Fitting a nanobody to a thioredoxin surface

An exposed tryptophan, a few greasy side chains and some stretches of open backbone, with charged groups scattered among them, make an awkward surface to bind. A partner has to cover the nonpolar parts while replacing the hydrogen bonds that the polar parts lose with their water. That was the problem posed by this site on thioredoxin from Candidatus Tremblaya phenacola. The structures and binding effects described here all came from computation, and none was measured.

The target: MSNYNITHLNDECFDKKIKELKGLGLVVFWAEWCGSCKLMFSVLNELIKELNIKVSIAKVNIDENNITAVKYEIRSIPTLLLFHDGKLIDNKIGALSKEQLKELITKGLNSN

The starting binder, a 112-residue nanobody: EVQLVESGGGLVQAGGSLRLSCVASGITIEGNYIAWYRQPPGNERDWVATIYNDGTGYADSVKGRFTVSRDNAKNTLYLQMNSLEPEDTATYYCWDLPHRIWGQGTLVTVSS

Folding the sequences together gives this model.
């Protein structure tokens, strides 16, 4: 279990991978040129280690995955989708601070 | 009514240059994720370049040769294509993420 285990999802596999997801999953829509997206991934990795919690993290490159971006009405990046057991339970638009990310994840865990 | 209209395509010899334009009407493109894609003959649409706010991104195959830019006053997206290769032959489209619309395309043919 390393911060390097961020799963790359694409238009072909997204639905299957989300349906198979157990527990809390966070999906980040991003692009390679998006510096704030990359900074947020660094903060996410730090936060996951700090909280010692199990969260599946995935990312979708919107330059290459228009179908998924359209399906979830992604209008900007970064955008975060929070899933629990394959069901969308929350979304956030924009780069989140460490505290905002902590609040999002903690709220998702408590929604059981 | 939202419309994107591409222009500037044509026939050019390898090593040459072209500048494509995508004029938007019915929306303001400032700040939006807006991108160039291309569809080579008989192939699927591939990402080329994106501009979002003041950040830019490029596919590896065009990096260093193509430059995306935006003129907010003219509500126009540009693609400057230099050092063109026959493999750049494609119909070029612009795409605006917030409104999920494609232009009609402009054909670029690069002869050897």

Residues are numbered sequentially along each chain, without an antibody numbering scheme. In the starting model, the binder's Tyr33, Trp47, Thr50 and Tyr52 gathered around the target's Trp33, while the binder's Tyr33, Tyr37 and Thr50 hydrogen-bonded to the target's Asp63. The third binding loop, CDR3, lay along the target from Asn66 to Arg75. A script chose the substitutions, and each mutant was made from and compared with the parent, meaning the best design up to that point.

The first mutant changed glycine 57 to proline, and the predicted effect was strongly negative. Gly57, in CDR2, had only grazed the target's Trp33, yet the mutant could not be placed on the target with confidence. Proline restricts the backbone and removes an amide hydrogen, so it may have disturbed the loop's shape.

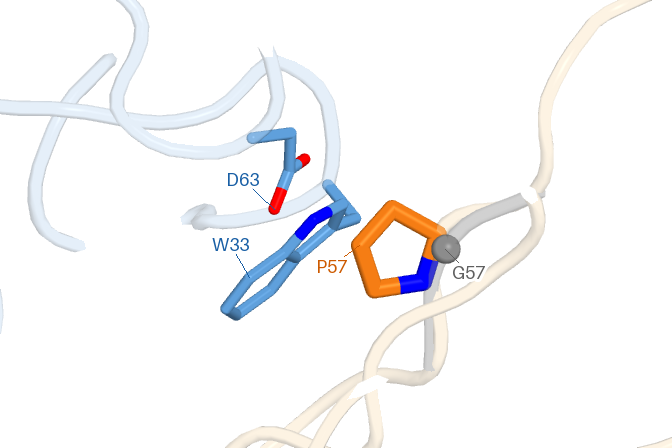
Glycine 57 to proline, overlaid on the parent's pose near the target's Trp33 and Asp63, with the old side chain gray, the new one orange and target residues blue. Here and below, any dashes link polar atoms that lie close in one sampled model; the description keeps to bonds found in a majority of the models.

Changing tyrosine 52 to asparagine, glycine 57 to alanine, proline 98 to glutamate and arginine 100 to proline together was predicted to be very harmful. In the parent, Tyr52 had rested against the target's Trp33 and Ile77, the Pro98 backbone had bonded to its Arg75, and Arg100 had touched its Val70 and Glu73. No reliable complex emerged, and the blame could not be divided among the four.

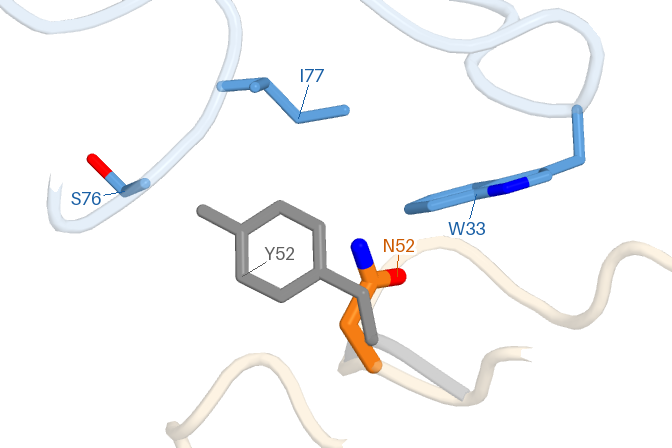
Tyrosine 52 to asparagine, overlaid on the parent's pose beside the target's Trp33, Ser76 and Ile77.

The next mutant combined tyrosine 33 to lysine, tyrosine 52 to phenylalanine, glycine 57 to threonine and leucine 97 to serine, and it was far inferior by the score. Its position on the target was uncertain. It gave up both the ring that had covered the target's Trp33, Ile62 and Asp63 and the leucine that had lain against its Ile74 and Arg75. Lost nonpolar contact was a plausible cause, though no substitution was isolated.

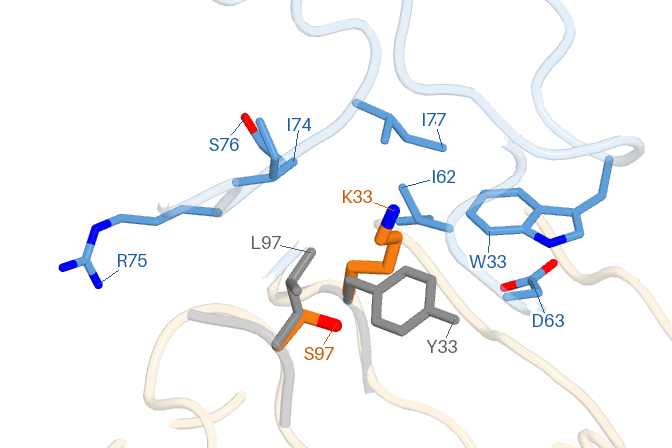
Tyrosine 33 to lysine and leucine 97 to serine, overlaid on the parent's pose with the target's Trp33, Ile62, Asp63 and Ile74 to Ile77.

Proline 98 to leucine, on its own, had a negative predicted effect. The binder's Pro98 had used its backbone to hydrogen-bond with the target's Arg75, and the mutant had no dependable binding geometry. Leucine has the same carbonyl, so the proline ring may have mattered by holding CDR3 in a shape that presented it.

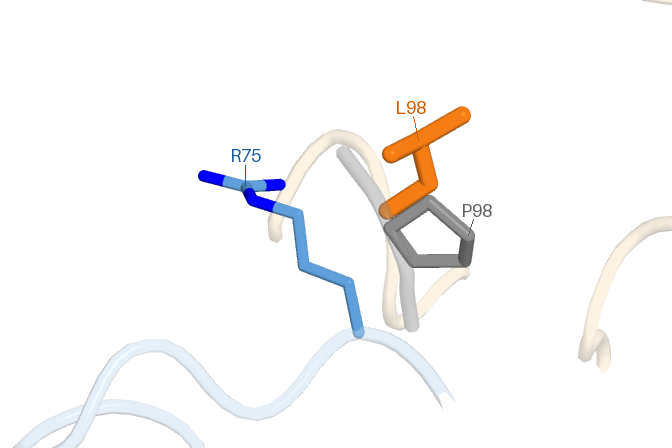
Proline 98 to leucine, next to the target's Arg75.

Tyrosine 52 to asparagine, this time alone, was predicted to be very helpful. The smaller CDR2 side chain kept its contact with the target's Trp33 and let go of Ile77, while the binder's Leu97 gained a contact with the target's Ile62. The nanobody may have settled a little differently, but these contacts did not fully explain so large a gain. This mutant became the parent.

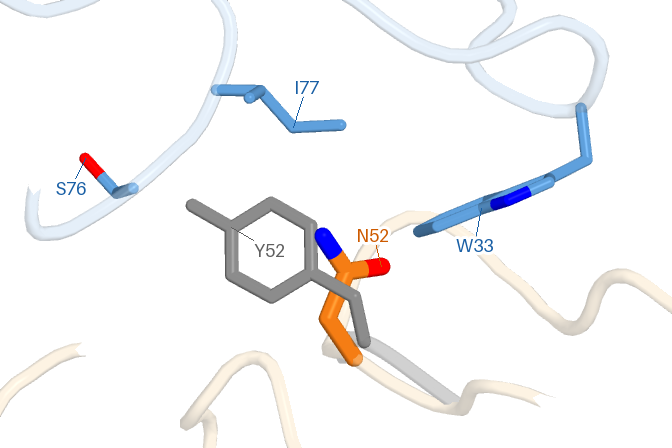
Tyrosine 52 to asparagine, with the target's Trp33, Ser76 and Ile77.

With glycine 55 to glutamate, the predicted effect was sharply negative. Where the CDR2 glycine had just brushed the target's Trp33, the glutamate lay against Trp33 and Cys34 and hydrogen-bonded to Gly35 and Ser36. The binder's Asn52 also reached the target's Ile77. Elsewhere, the backbone bond from Pro98 to the target's Arg75 disappeared and the binder's Tyr33 made one instead, while losing its packing against the target's Asp63. The interface seems to have shifted in this parent, at a cost the new contacts did not repay.

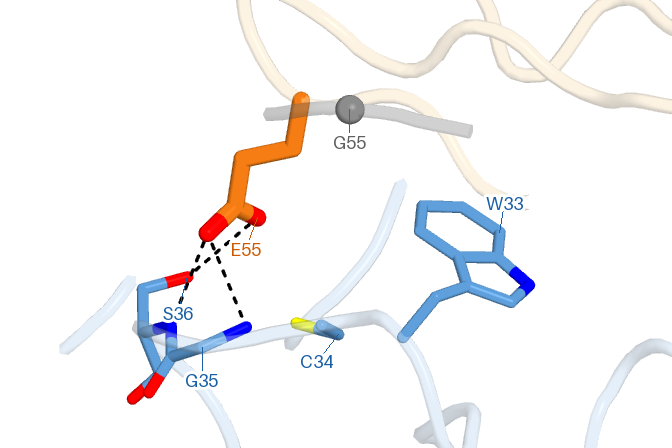
Glycine 55 to glutamate, with the target's Trp33, Cys34, Gly35 and Ser36.

A mutant carrying tyrosine 33 to arginine, threonine 50 to asparagine, leucine 97 to proline and proline 98 to alanine was much inferior by the score. The first two residues had both touched the target's Trp33 and bonded to its Asp63, and the other two had held CDR3 against its Arg75. With both regions altered, the model found no convincing placement, and no single cause could be assigned.

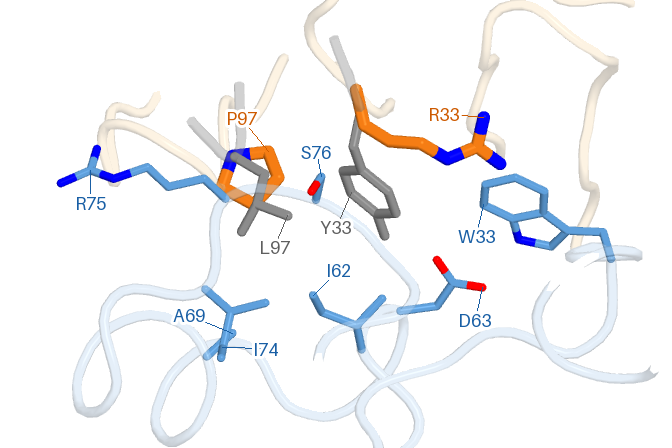
Tyrosine 33 to arginine and leucine 97 to proline, overlaid on the parent's pose with the target's Trp33, Ile62, Asp63, Ala69 and Ile74 to Ser76.

Asparagine 52 to glutamine was predicted to be harmless, with about the same result as the parent. The longer amide still touched the target's Trp33 and now reached the backbone of Ile77 with a hydrogen bond. That bond may have been worth little more than the one to water it replaced. The parent kept Asn52.

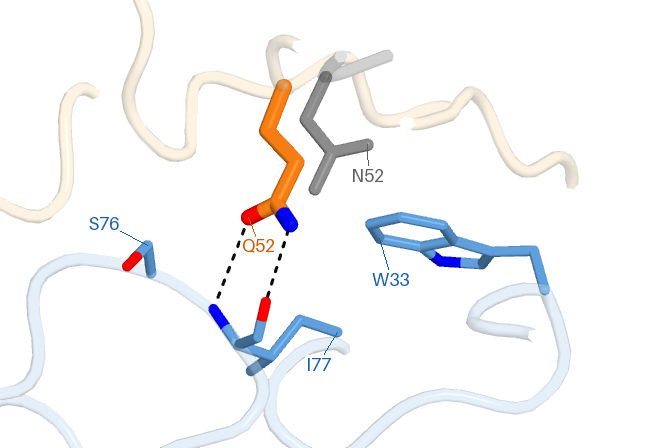
Asparagine 52 to glutamine, with the target's Trp33, Ser76 and Ile77.

For aspartate 54 to isoleucine, the prediction was strongly negative. In this parent, Asp54 of CDR2 hydrogen-bonded to the backbone of the target's Gly35 and Ser36, at the start of a helix, where free amide groups tend to welcome a carboxylate. An isoleucine side chain cannot accept such bonds, which may be why the mutant had no well-defined docking.

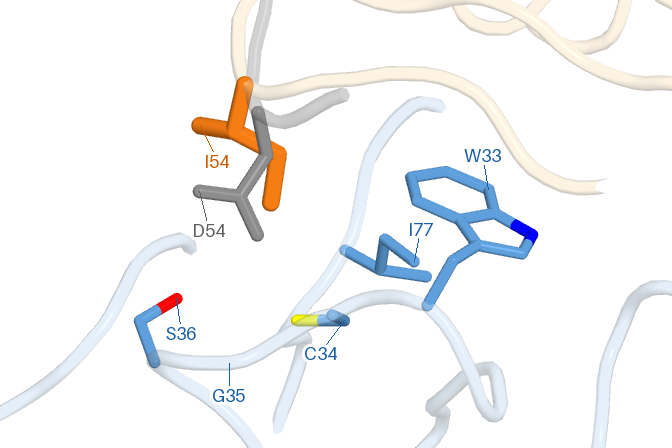
Aspartate 54 to isoleucine, with the target's Trp33 to Ser36 and Ile77.

Tyrosine 33 to histidine was predicted to do serious harm. This CDR1 tyrosine had both covered the target's Trp33 and Ile62 and hydrogen-bonded to its Asp63. Histidine is also aromatic and can hydrogen-bond, but it is shorter and more polar, and it probably could not do both jobs from the same spot. The resulting complex was too uncertain to read.

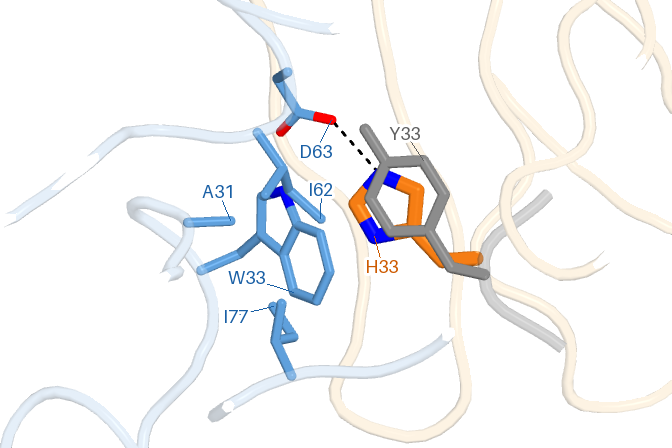
Tyrosine 33 to histidine, with the target's Ala31, Trp33, Ile62, Asp63 and Ile77.

Threonine 50 to arginine, aspartate 54 to leucine, glycine 55 to valine and proline 98 to serine made a mutant that was far inferior by the score. It removed the hydroxyl that had bonded to the target's Asp63 and the carboxylate that had met its Gly35 and Ser36, added bulk near its Trp33, and replaced the proline beside its Arg75. Any of these could have left it without a trustworthy fit.

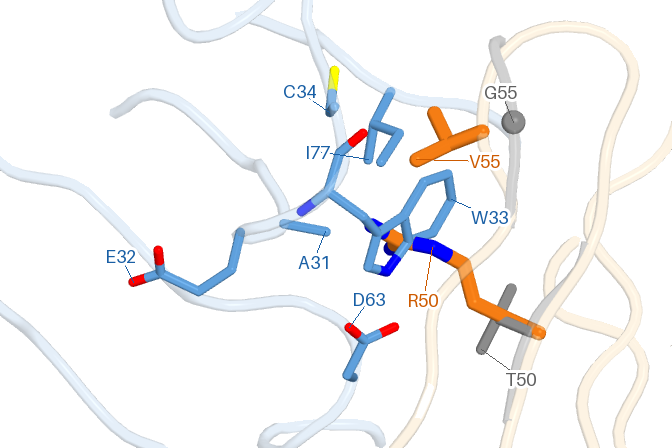
Threonine 50 to arginine and glycine 55 to valine, overlaid on the parent's pose with the target's Ala31 to Cys34, Asp63 and Ile77.

The predicted effect of glycine 57 to arginine was heavily negative. As with proline, replacing a residue that hardly met the target's Trp33 left the binding geometry unresolved. That two such different side chains fared alike suggested that this position needed glycine's small size or its backbone freedom.

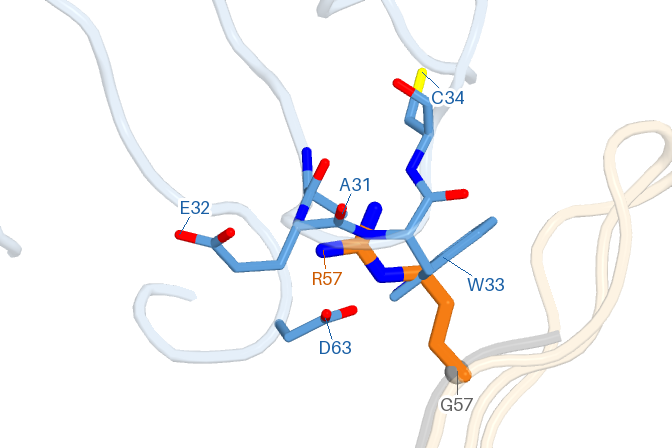
Glycine 57 to arginine, overlaid on the parent's pose with the target's Ala31 to Cys34 and Asp63.

Aspartate 54 to glycine was also predicted to be very harmful. Nothing remained of the side chain that had bonded to the target's Gly35 and Ser36, and no credible complex formed. Since glycine adds no bulk, crowding alone could not account for the losses at this position.

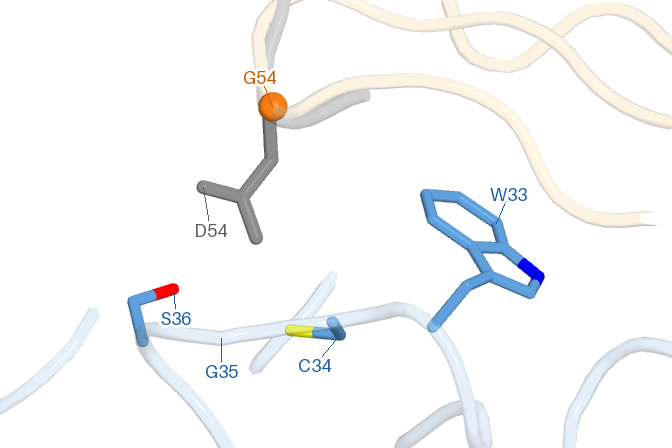
Aspartate 54 to glycine, overlaid on the parent's pose with the target's Trp33 to Ser36.

Aspartate 54 to serine fell far below the parent by the score. Serine can hydrogen-bond, but it is shorter and uncharged, and again the placement was unreliable. Together, the substitutions here suggested that this parent depended on a carboxylate reaching the target's Gly35 and Ser36 backbone.

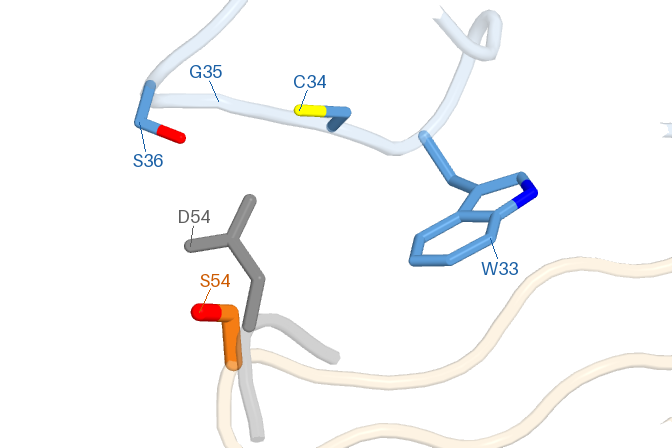
Aspartate 54 to serine, overlaid on the parent's pose with the target's Trp33 to Ser36.

Arginine 100 to histidine had a positive predicted effect. The CDR3 arginine had touched the target's Val70 while holding a positive charge close to its Arg75. Histidine, usually neutral, lay against Val70, Glu73 and Arg75 and hydrogen-bonded to the backbone of Ile74. Relief from repulsion and a closer fit probably both contributed. Among other shifts, the binder's Leu97 reached the target's Ser76, while its Trp47 and Trp95 lost touch with the target's Trp33 and Val70, respectively. The His100 mutant became the parent.

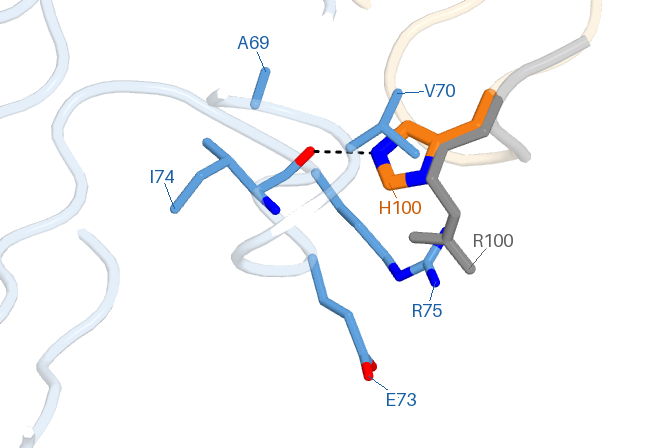
Arginine 100 to histidine, with the target's Ala69, Val70, Glu73, Ile74 and Arg75.

The combination of threonine 50 to serine, asparagine 52 to tyrosine, threonine 56 to glutamate and tryptophan 95 to tyrosine was predicted to be strongly harmful. Ser50 kept the threonine's contacts, Tyr52 gained packing and a backbone bond at the target's Ile77, and position 56 stayed marginal. In CDR3, however, Tyr95 only skimmed the target's Asn66, where tryptophan had packed, and His100 traded the target's Glu73 and Arg75 for Ala69. A looser CDR3 was a reasonable suspect, though not an isolated one.

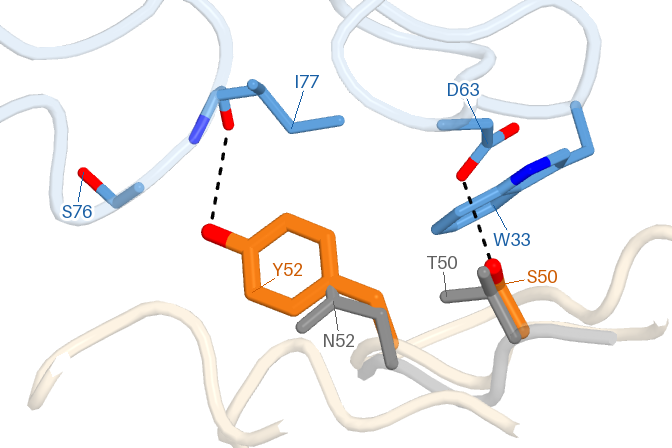
Threonine 50 to serine and asparagine 52 to tyrosine, with the target's Trp33, Asp63, Ser76 and Ile77.

Glutamate 30 to serine, asparagine 52 to tyrosine, glycine 55 to glutamate and histidine 100 to tryptophan together gave a mutant that was superior by the score. Position 30 made no lasting target contact before or after. Tyr52 lay against the target's Trp33 and Ile77 and bonded to the Ile77 backbone, and Glu55 touched the target's Trp33 and Cys34 and bonded to the Gly35 backbone. Trp100 kept the histidine's contacts and added packing against the target's Ile74, while the binder's Trp47 and Trp95 recovered their lost contacts.

None of the four could be credited alone. Tyr52 and Glu55 had each been the poorer choice in an earlier comparison, so their value apparently depended on the rest of the binder. This time Glu55 arrived without the loss of the bond from Pro98 to the target's Arg75. All four substitutions were carried into the new parent.

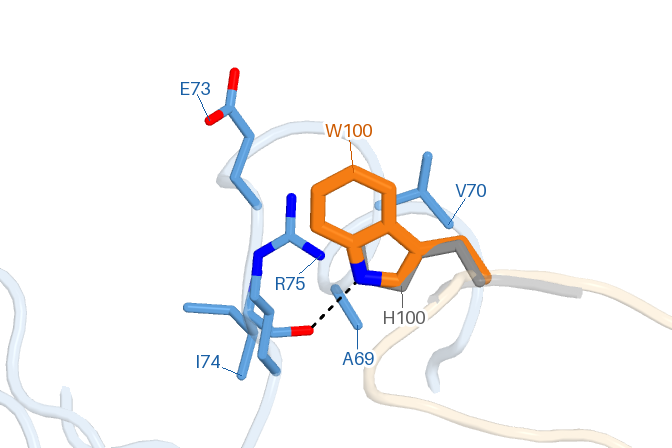
Histidine 100 to tryptophan, with the target's Ala69, Val70, Glu73, Ile74 and Arg75.

Leucine 97 to glutamine had a large negative predicted effect. This CDR3 leucine had nestled among the target's Ile62, Ile74, Arg75 and Ser76, and without it the complex could not be modelled confidently. A polar amide was probably a poor match for a spot lined by two isoleucines.

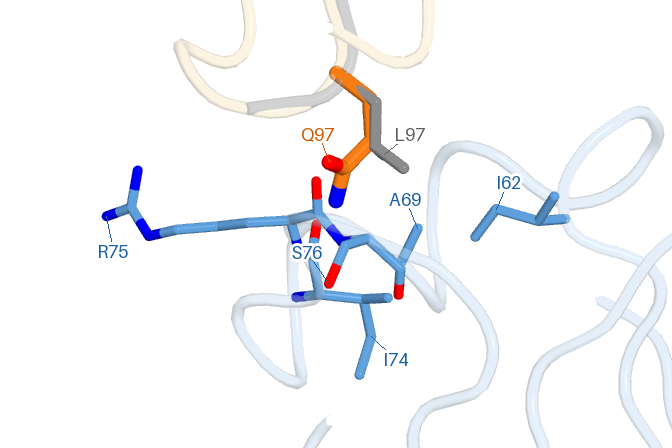
Leucine 97 to glutamine, overlaid on the parent's pose with the target's Ile62, Ala69 and Ile74 to Ser76.

Changing the binder's tyrosine 33 to tryptophan was predicted to be very harmful. The tyrosine had packed against the target's Trp33 and Ile62 and bonded to its Asp63, whereas the mutant found no secure position. With smaller and larger rings both disfavored, the site appeared to need tyrosine's particular shape and hydroxyl.

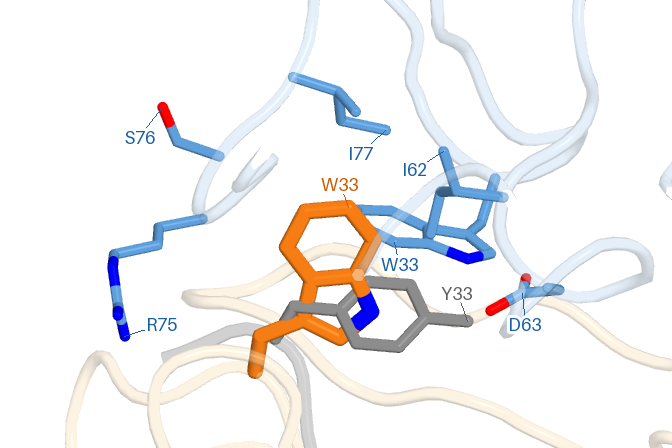
The binder's tyrosine 33 to tryptophan, with the target's Trp33, Ile62, Asp63 and Arg75 to Ile77.

The best design was therefore the parent carrying Ser30, Tyr52, Glu55 and Trp100. It had a confidently modelled interface and was predicted to bind far better than the start. Because position 52 had returned to tyrosine, the net substitutions were glutamate 30 to serine, glycine 55 to glutamate and arginine 100 to tryptophan.

Its sequence: EVQLVESGGGLVQAGGSLRLSCVASGITISGNYIAWYRQPPGNERDWVATIYNDETGYADSVKGRFTVSRDNAKNTLYLQMNSLEPEDTATYYCWDLPHWIWGQGTLVTVSS

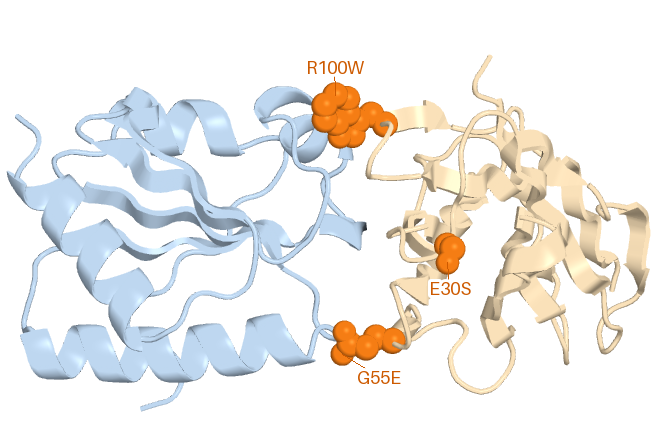
The final complex, with the target pale blue, the binder pale orange and the side chains that differ from the start as orange spheres.

Overall, the predictions favored a binder that surrounded the target's Trp33 and supplied hydrogen bonds to its Asp63. Tyrosine at binder position 33 did both, supported by Thr50 and the framework residues Tyr37 and Trp47. Along the target's Ile62 and Asn66 to Ser76, they favored a nonpolar Leu97, a proline at 98 and an uncharged aromatic ring at 100, with Trp95 retained against the target's Asn66 and Val70. The better designs also offered a carboxylate to the backbone at the target's Gly35, from Asp54 in the Asn52 parent and from Glu55 in the final design. The choices at binder positions 52 and 55 depended on their context.

The predictions disfavored a positive charge beside the target's Arg75, a polar side chain at binder position 97, and every tested replacement for the binder's Tyr33, Asp54, Gly57 and Pro98. Extra hydrogen bonds were not enough by themselves to improve predicted binding, and the favored designs kept CDR2 and CDR3 seated on the target together.